Target: a type II toxin-antitoxin system HigB family toxin from Hymenobacter, with the sequence MVVLAKAAVKEAAIRYPSCAKALNEWYDVTRAANWKDFLAVKQTYRNTDYVAPDRLVFDVCGNRLRVITLVHFSTRTLYILFIGTHADYDKLDVSAL

Starting antibody Fv, with heavy (HC) and light (LC) chains each numbered sequentially: VH: EVKLVESEGGLVQPGSSMKFSCTASGFKFSYSNMAWVRQVPGKGLEWVANIYASGGYADYLDSLKSRFIISRDNAKNILYLQMSSLKSEDTATYYCARRLSFRGFDYWGQGTTLTVSS VL: DIVMTQSQKFMSTSVGDRVSVTCKASQNIYSEVAWYQQKPGQSPKALIYSADRRYSGVPDRFTGSGSGTDFTLTINNVQSEDLAYFCQQYNNYPYTFGGGTKLEIK

Backbone model:
């Protein structure tokens, strides 16, 4: 998948240094993946959730972080909307990001 | 105000089929992930199935996957549970629930009772 | 499957008391636990998610704590309608519930 942007992952890795390895791994796995639909995403990351419209919610770093992306399956592209803790995630309206 | 209303329950024989509906109001149903959870007398709460807002994907309790189908009509704001080859162990109160991503089930319907007995 | 165990099925208490209901997961579920209240003849009502966060409109007399495998719901100022409490994990499929703890209110 095209993942926009790596800068967000790098900033999150600095903010959450104990999760830097997991964040970089998520980026590398996702960039190497060719997800045609949500089922394909769940085959790679089983606990990934969907929030309309077109948001994916990933559980990263042993469930310590949430990564929220906008997904365009037709262009194989993800836009990173949010990387943060569960506490920060719980305050969001994911559909409005 | 969020409201979930399940269709009327029933008494059926083993091997029968039954379909429950759940009418939703007070929120954007087409944007919400939904679920069915049942409460088995003397045994407790058991998750049955999830359906995603897209309506194309569902997760099931493995033991029910061959007999139960969750579906939705986003135009009518209705969630469905189609149950086939019913067994006495399917006797329960069935709840329609709204599922929040990584936040559990925040609203539950009032429930509808299925009794499967000969 | 992840087993959620509420070892106390019944607890005696009085109106105004402080009560702690416990729940144990059979494996690490981090903080992915919710708590529900059920009154007789009613459906479950959502109280707590993420171990310690209240759903909107839930009174602050309900507090959650714990992580990993051991979780606690604390109920301050118990009221006459506070009757049964269930924990639930959403860490992995299938989602599973504790057996419940019923308060017997004097």
């Amino acid at each position: 998948m095209v993942v926009l942007a790596k800068a967000a992952v790098k900033e999150a890795a600095i903010r959450y240094p104990s999760c830097a390895k997991a964040l970089n791994e998520w980026y590398d796995v996702t960039r190497a993946a060719n997800w045609k639909d949500f089922l394909a995403v769940k085959q790679t990351y089983r606990n990934t959730d969907y929030v309309a419209p077109d948001r994916l919610v990933f559980d990263v770093c042993g469930n310590r972080l949430r990564v929220i992306t906008l997904v365009h399956f037709s262009t194989r592209t993800l836009y990173i909307l949010f990387i943060g803790t569960h506490a920060d995630y719980d305050k969001l309206d994911v559909s409005a990001l | 105000e969020v409201k979930l209303v399940e269709s009327e329950g029933g008494l059926v024989q083993p091997g029968s089929s039954m379909k429950f509906s759940c009418t939703a109001s007070g929120f954007k149903f087409s944007y919400s992930n939904m679920a069915w959870v049942r409460q088995v007398p003397g045994k407790g709460l058991e998750w049955v199935a999830n359906i995603y807002a897209s309506g194309g994907y569902a997760d099931y309790l493995d033991s029910l996957k061959s007999r139960f189908i969750i579906s939705r009509d986003n135009a009518k704001n209705i969630l469905y549970l189609q149950m086939s080859s019913l067994k006495s162990e399917d006797t329960a109160t069935y709840y329609c629930a709204r599922r929040l991503s990584f936040r559990g089930f925040d609203y539950w319907g009032q429930g509808t009772t299925l009794t499967v007995s000969s | 499957d992840i087993v959620m165990t509420q070892s106390q099925k019944f607890m005696s208490t009085s109106v105004g008391d402080r009560v702690s209901v416990t729940c144990k997961a059979s494996q690490n579920i981090y903080s992915e636990v919710a708590w529900y209240q059920q009154k007789p003849g009613q459906s479950p009502k959502a109280l707590i998610y993420s171990a310690d966060r209240r759903y909107s409109g839930v009174p602050d007399r309900f507090t959650g704590s714990g992580s990993g495998t051991d979780f606690t719901l604390t109920i301050n100022n118990v009221q006459s309608e506070d009757l049964a409490y269930f924990c639930q994990q959403y860490n992995n499929y299938p989602y599973t519930f504790g057996g419940g703890t019923k308060l017997e209110i004097k």

All structures and binding effects below are computed estimates and would need to be confirmed by experiment.

## Design 1

Following HC A53I/Y57W and LC S31W, the antibody was predicted to bind about as strongly as before. HC I53 extended its packing from target Y50 to V51 and A52, HC W57 added target K42 to F38 and L39, and LC W31 reached target N63, R64 and H86. However, HC Y31 left target P53, and HC R103 lost its hydrogen bond to the target D90 backbone. Gains and losses may have cancelled, and the starting sequence remained the baseline.

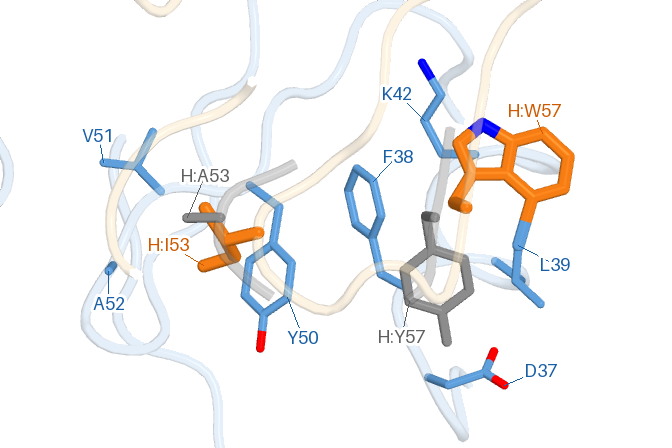
HC Y57W and A53I near target F38, L39, K42 and Y50, with old side chains gray, new ones orange and target residues blue. Throughout, dashed lines are the polar contacts of just the one model drawn; the text goes by what most predictions agree on, which may be fewer bonds.

## Design 2

Of the baseline and the HC S101A, LC Y30F/N91S variant, the better predicted binder was the variant. HC A101 gave up serine's hydrogen bonds to target D49 and Y89, but still packed on D49 and bonded to Y89 through its backbone. LC F30 added target R64 and H86 to its contacts with G62 and N63, while LC S91 traded a backbone bond with target N47 for a hydrogen bond to N63. No single substitution could be credited, and all three entered the baseline.

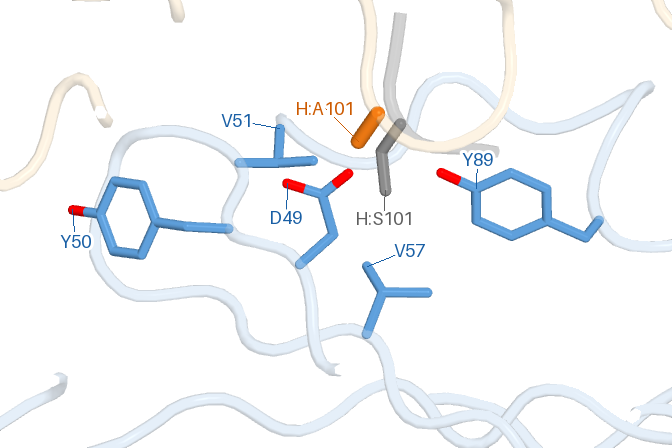
HC S101A beside target D49, V57 and Y89.

## Design 3

HC F102D/R103F came next, and predicted binding was greatly diminished, with no reliable pose. In CDR-H3, HC F102 had covered target D49, V57, D59, R66 and Y89, while HC R103 had bonded to the target Y89 and L92 backbones and lain against D90. Aspartate probably clashed in charge with the acidic patch, and phenylalanine could not supply arginine's hydrogen bonds.

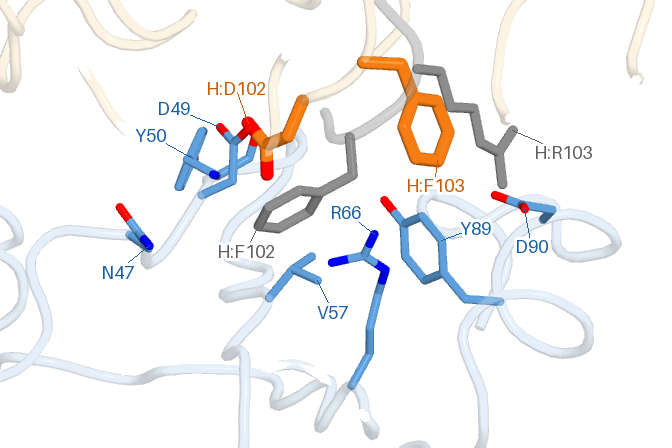
HC F102D/R103F laid onto the earlier design's pose, near target D49, V57, R66, Y89 and D90.

## Design 4

With HC Y57I/R99F and LC Y93D, predicted binding worsened sharply, and the complex could not be modelled with confidence. The substitutions removed the HC R99 salt bridge to target D49, along with aromatic rings resting on target R46 (LC Y93) and on F38, L39 and K42 (HC Y57). Losing the charge pair was a plausible cause, but it was not tested alone.

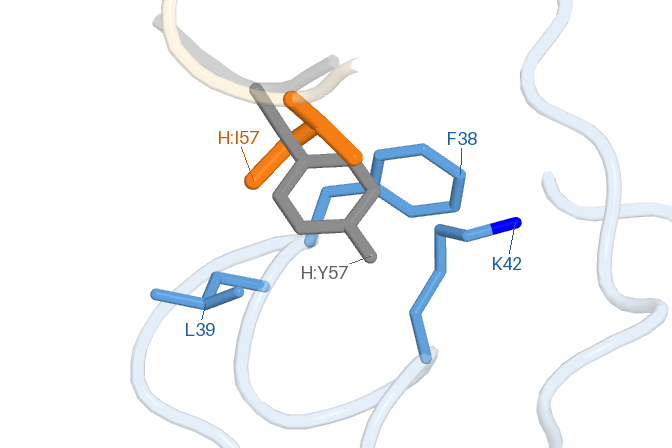
HC Y57I beside target F38, L39 and K42.

## Design 5

Following HC Y31L/Y57L, the antibody was expected to bind more weakly. HC L31 kept target A52 but lost P53, and the LC S91 bond to target N63 disappeared. HC L57 touched the same helical residues as tyrosine, target F38, L39 and K42, though perhaps less snugly than a flat ring.

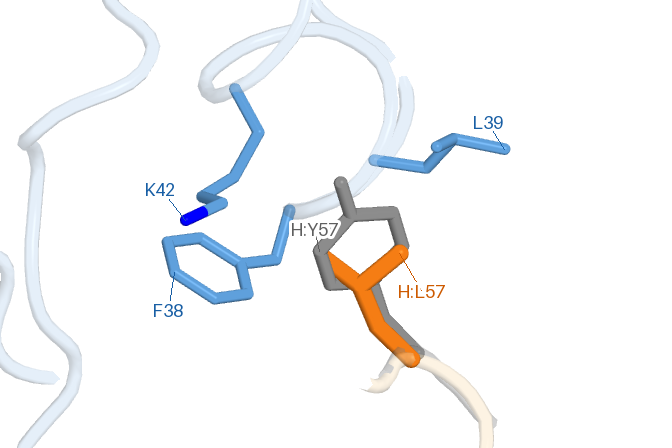
HC Y57L against target F38, L39 and K42.

## Design 6

Between the baseline and HC Y57W alone, the prediction favored the baseline. Tryptophan retained target F38, L39 and K42 and even added Q43, so the contacts did not explain the decline. Taken with the isoleucine and leucine designs, this suggested that tyrosine's shape suited the helix.

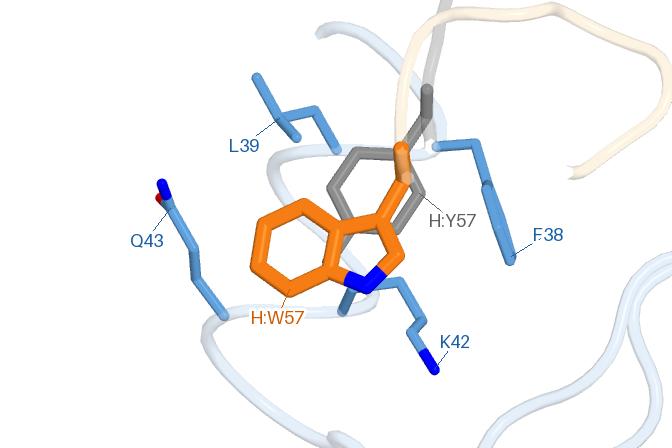
HC Y57W against target F38, L39, K42 and Q43.

## Design 7

HC F102Y and LC S50R were examined together, and computed binding was greatly diminished. HC Y102 kept its packing and added hydrogen bonds to target D59 and the N47 and V57 backbones. LC R50 replaced serine's hydrogen bond to target D90 with a salt bridge and reached H86, while LC R53 lost D90. Burying a hydroxyl or crowding two arginines may have been costly, but the new bonds alone gave no sign of it.

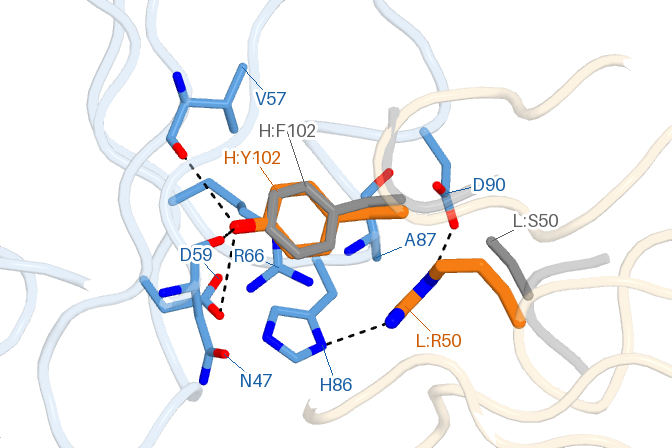
HC F102Y and LC S50R near target N47, V57, D59, H86 and D90.

## Design 8

For LC Y93W in CDR-L3, predicted binding held. Both rings packed on target R46, as aromatic faces often do with arginine. The larger ring found no new partner, and the baseline kept tyrosine.

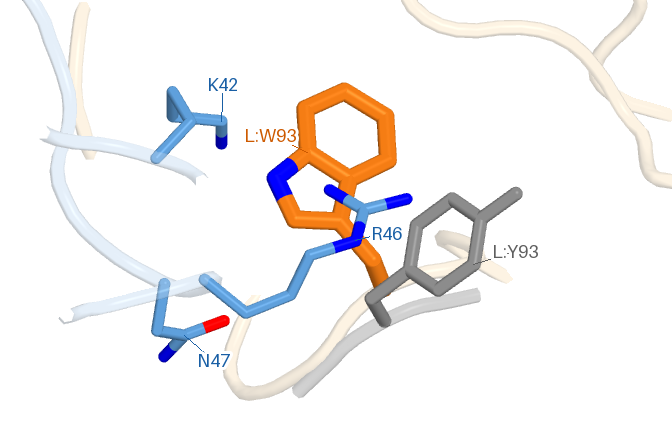
LC Y93W beside target R46 and N47.

## Design 9

Following LC R53Y, the antibody was predicted to bind more weakly. Tyrosine lay against target D90 just as arginine had. Although no salt bridge had been modelled there, the positive charge of this CDR-L2 residue probably complemented the aspartate.

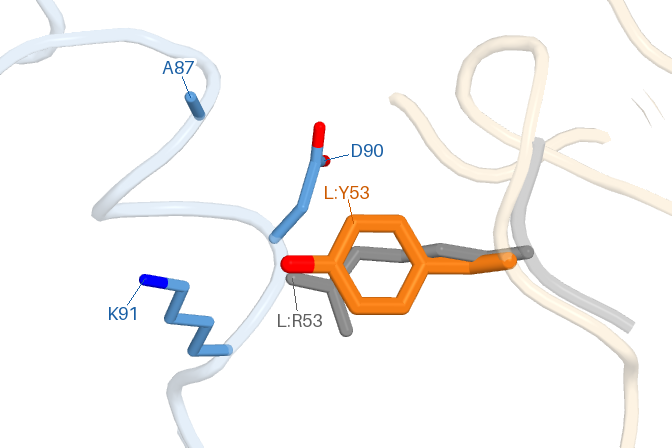
LC R53Y near target A87, D90 and K91.

## Design 10

Of the baseline and HC A101F, the baseline was by far the better predicted binder. Alanine had sat against target D49 with its backbone bonded to Y89, whereas phenylalanine yielded no dependable pose. The site probably lacked room for a ring.

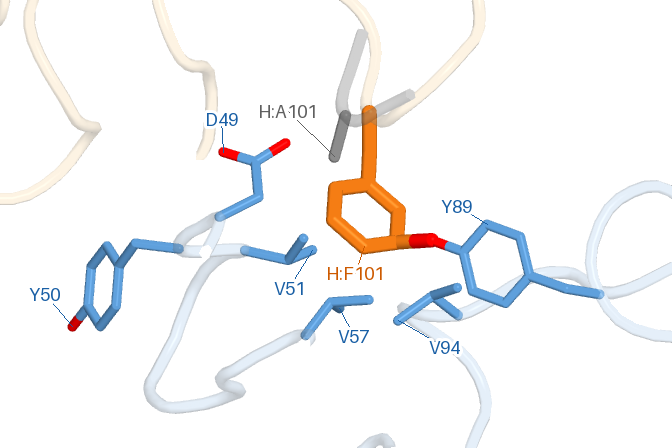
HC A101F among target D49, V51, V57, Y89 and V94.

## Design 11

Here HC Y31L/Y52A was examined, and expected binding fell steeply. HC Y52 had packed on target F38, K42 and D49 and hydrogen-bonded to K42, but alanine kept only F38. Nearby, HC S54 lost target Y50, and HC D59 moved its salt bridge from target K42 to R46. HC L31 again lost target P53. The wider disruption suggested that HC Y52 helped seat CDR-H2, although it was not changed alone.

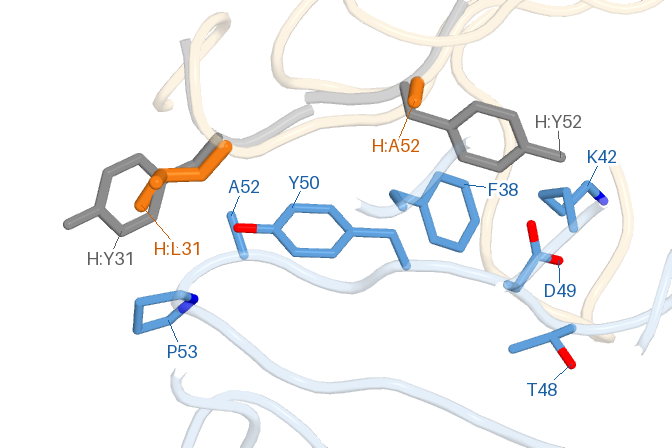
HC Y52A and Y31L near target F38, K42, D49, A52 and P53.

## Design 12

With LC S91P, predicted binding worsened. Serine had hydrogen-bonded to target N63, while proline only grazed N47 and N63. The missing hydroxyl, and possibly proline's constraint on the CDR-L3 backbone, could account for this.

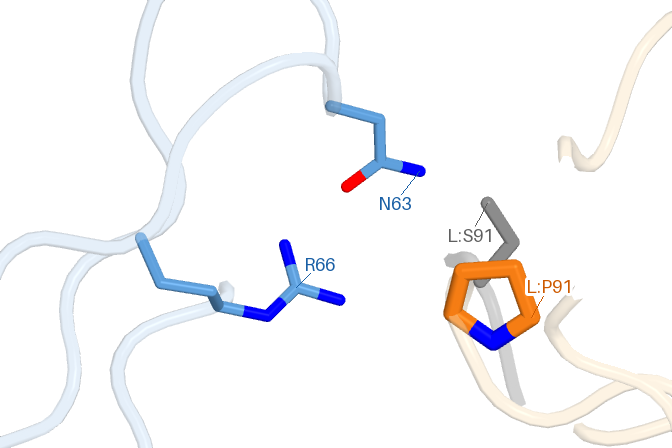
LC S91P near target N63 and R66.

## Design 13

Following HC Y52K and LC S31K, the antibody was predicted to bind far more weakly, and no convincing pose emerged. LC S31 had made no consistent contact, so suspicion fell mainly on HC K52. It removed the ring from target F38, K42 and D49 and presumably brought a like charge close to K42.

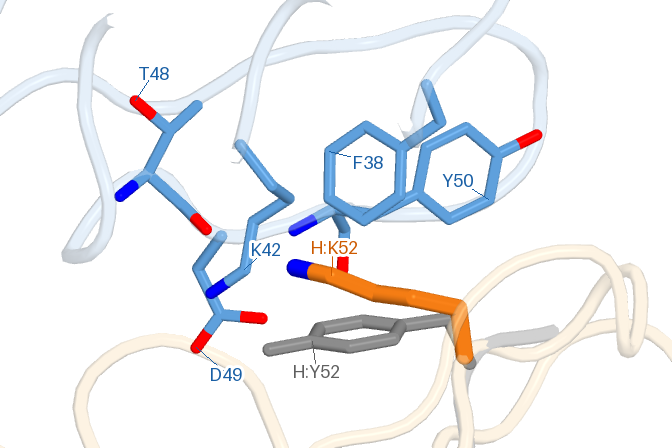
HC Y52K laid onto the earlier design's pose, near target F38, K42 and D49.

## Design 14

Of the baseline and LC F30L, neither was clearly the better predicted binder. Leucine kept target N63 and R64 but lost G62 and H86, and LC E32 also stopped packing on H86. An aromatic ring therefore seemed dispensable at this CDR-L1 position, though the baseline stayed unchanged.

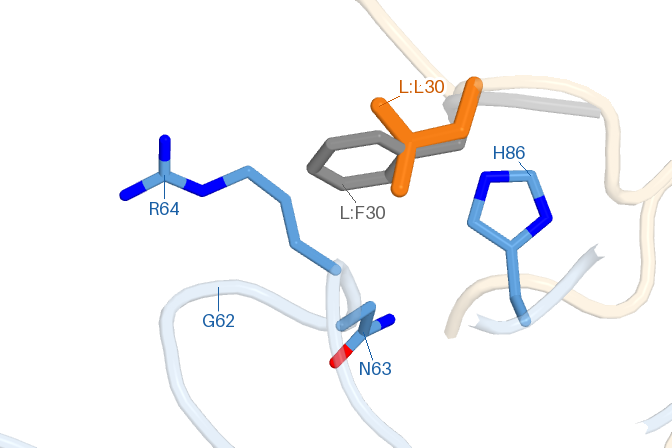
LC F30L beside target G62, N63, R64 and H86.

## Design 15

HC A101K was tested next, and computed binding was greatly diminished. Lysine formed a salt bridge with target D93 but gave up alanine's contacts with D49 and Y89. HC F102 also lost target D59, HC R103 its bond to the target Y89 backbone, and LC R53 its contact with target D90. As with phenylalanine, a large side chain apparently prevented CDR-H3 from seating properly.

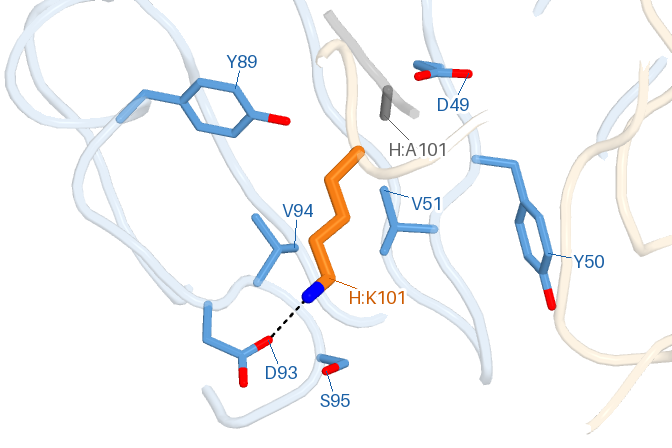
HC A101K near target D49, Y89, D93 and V94.

## Design 16

For LC E32D, predicted binding held. The shorter acid kept the salt bridge with target R66, hydrogen-bonded to H86 and no longer sat close to the like charge of target D59. However, both it and LC S91 lost their bonds to target N63. The trade appeared even, and the baseline kept glutamate.

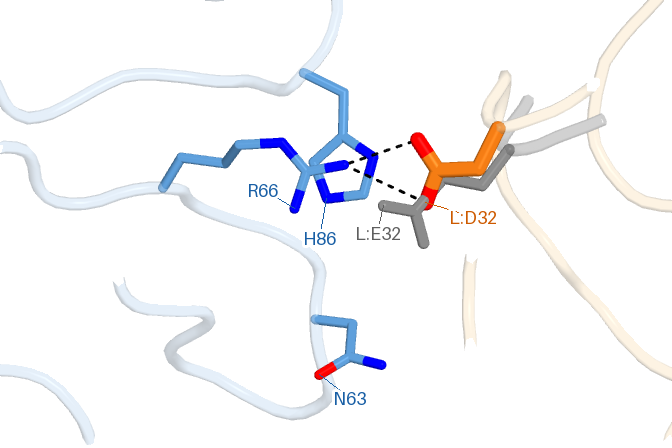
LC E32D near target N63, R66 and H86.

## Design 17

Following HC Y31D, the antibody was predicted to bind more strongly. Aspartate kept target A52 and lost P53, as leucine had, so the contacts did not explain the gain. A small, charged residue may simply have suited this CDR-H1 position better. The substitution joined the baseline.

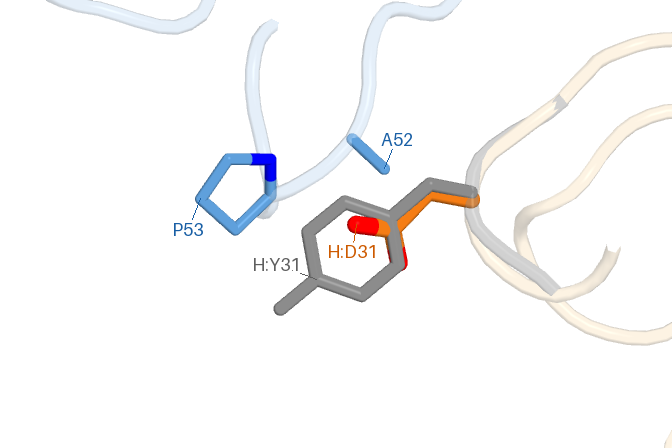
HC Y31D beside target A52 and P53.

## Design 18

Of the baseline and the HC D59E, LC F30H variant, the better predicted binder was the variant. HC E59 preserved the salt bridge to target K42 with a longer side chain, and HC S54 gained target F38. LC H30 lost target R64 but kept N63 and H86 and hydrogen-bonded to the G62 backbone, which phenylalanine's ring could not do. Their separate contributions were unresolved, and both were carried forward.

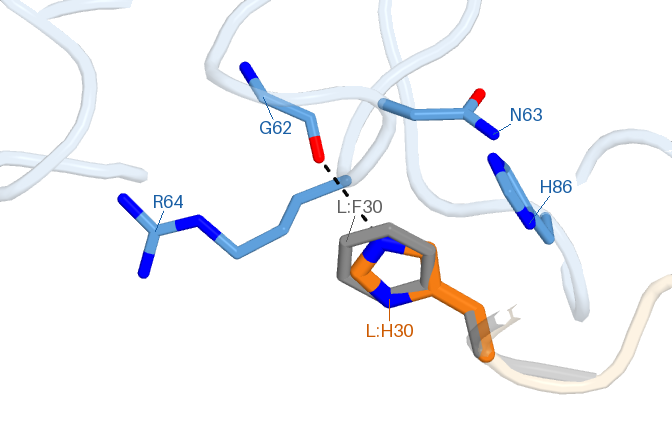
LC F30H beside target G62, N63, R64 and H86.

## Final design and target preferences

The best design was design 18, carrying HC Y31D/D59E/S101A and LC Y30H/N91S. It had a confidently modelled interface and was predicted to bind far better than the start.

Final sequence: VH: EVKLVESEGGLVQPGSSMKFSCTASGFKFSDSNMAWVRQVPGKGLEWVANIYASGGYAEYLDSLKSRFIISRDNAKNILYLQMSSLKSEDTATYYCARRLAFRGFDYWGQGTTLTVSS VL: DIVMTQSQKFMSTSVGDRVSVTCKASQNIHSEVAWYQQKPGQSPKALIYSADRRYSGVPDRFTGSGSGTDFTLTINNVQSEDLAYFCQQYSNYPYTFGGGTKLEIK

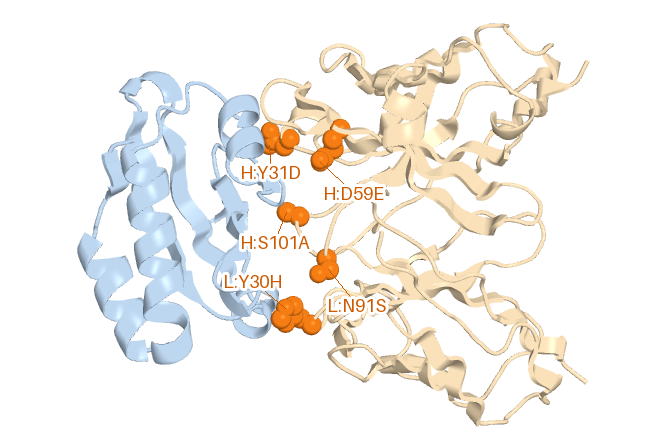
The final complex, with the target pale blue, the binder pale orange and side chains that differ from the start as orange spheres.

Against the target's strands and nearby Y89 and D90, the predictions favored a closely fitted CDR-H3: HC R99 paired with target D49, a small residue at HC 101, phenylalanine at HC 102, and HC R103 bonded to the target backbone. At the target's F38, L39 and K42 helix, they favored tyrosines at HC 52 and 57, with an acid at HC 59 facing K42. Several of these preferences rested on combined substitutions.

On the light chain, the favored arrangement put hydrogen-bonding side chains at LC 30 and 91 by the target G62 and N63 loop, an acid at LC 32 by target R66, LC S50 and R53 by target D90, and an aromatic at LC 93 on target R46. Beside target A52, aspartate was preferred to tyrosine at HC 31.

The predictions argued against bulk at HC 101, proline at LC 91, tryptophan at HC 57, and removing the HC Y52 ring or the arginines near target D49 and D90. Extra contacts from larger side chains were an unreliable guide to predicted binding, especially when neighboring residues lost theirs.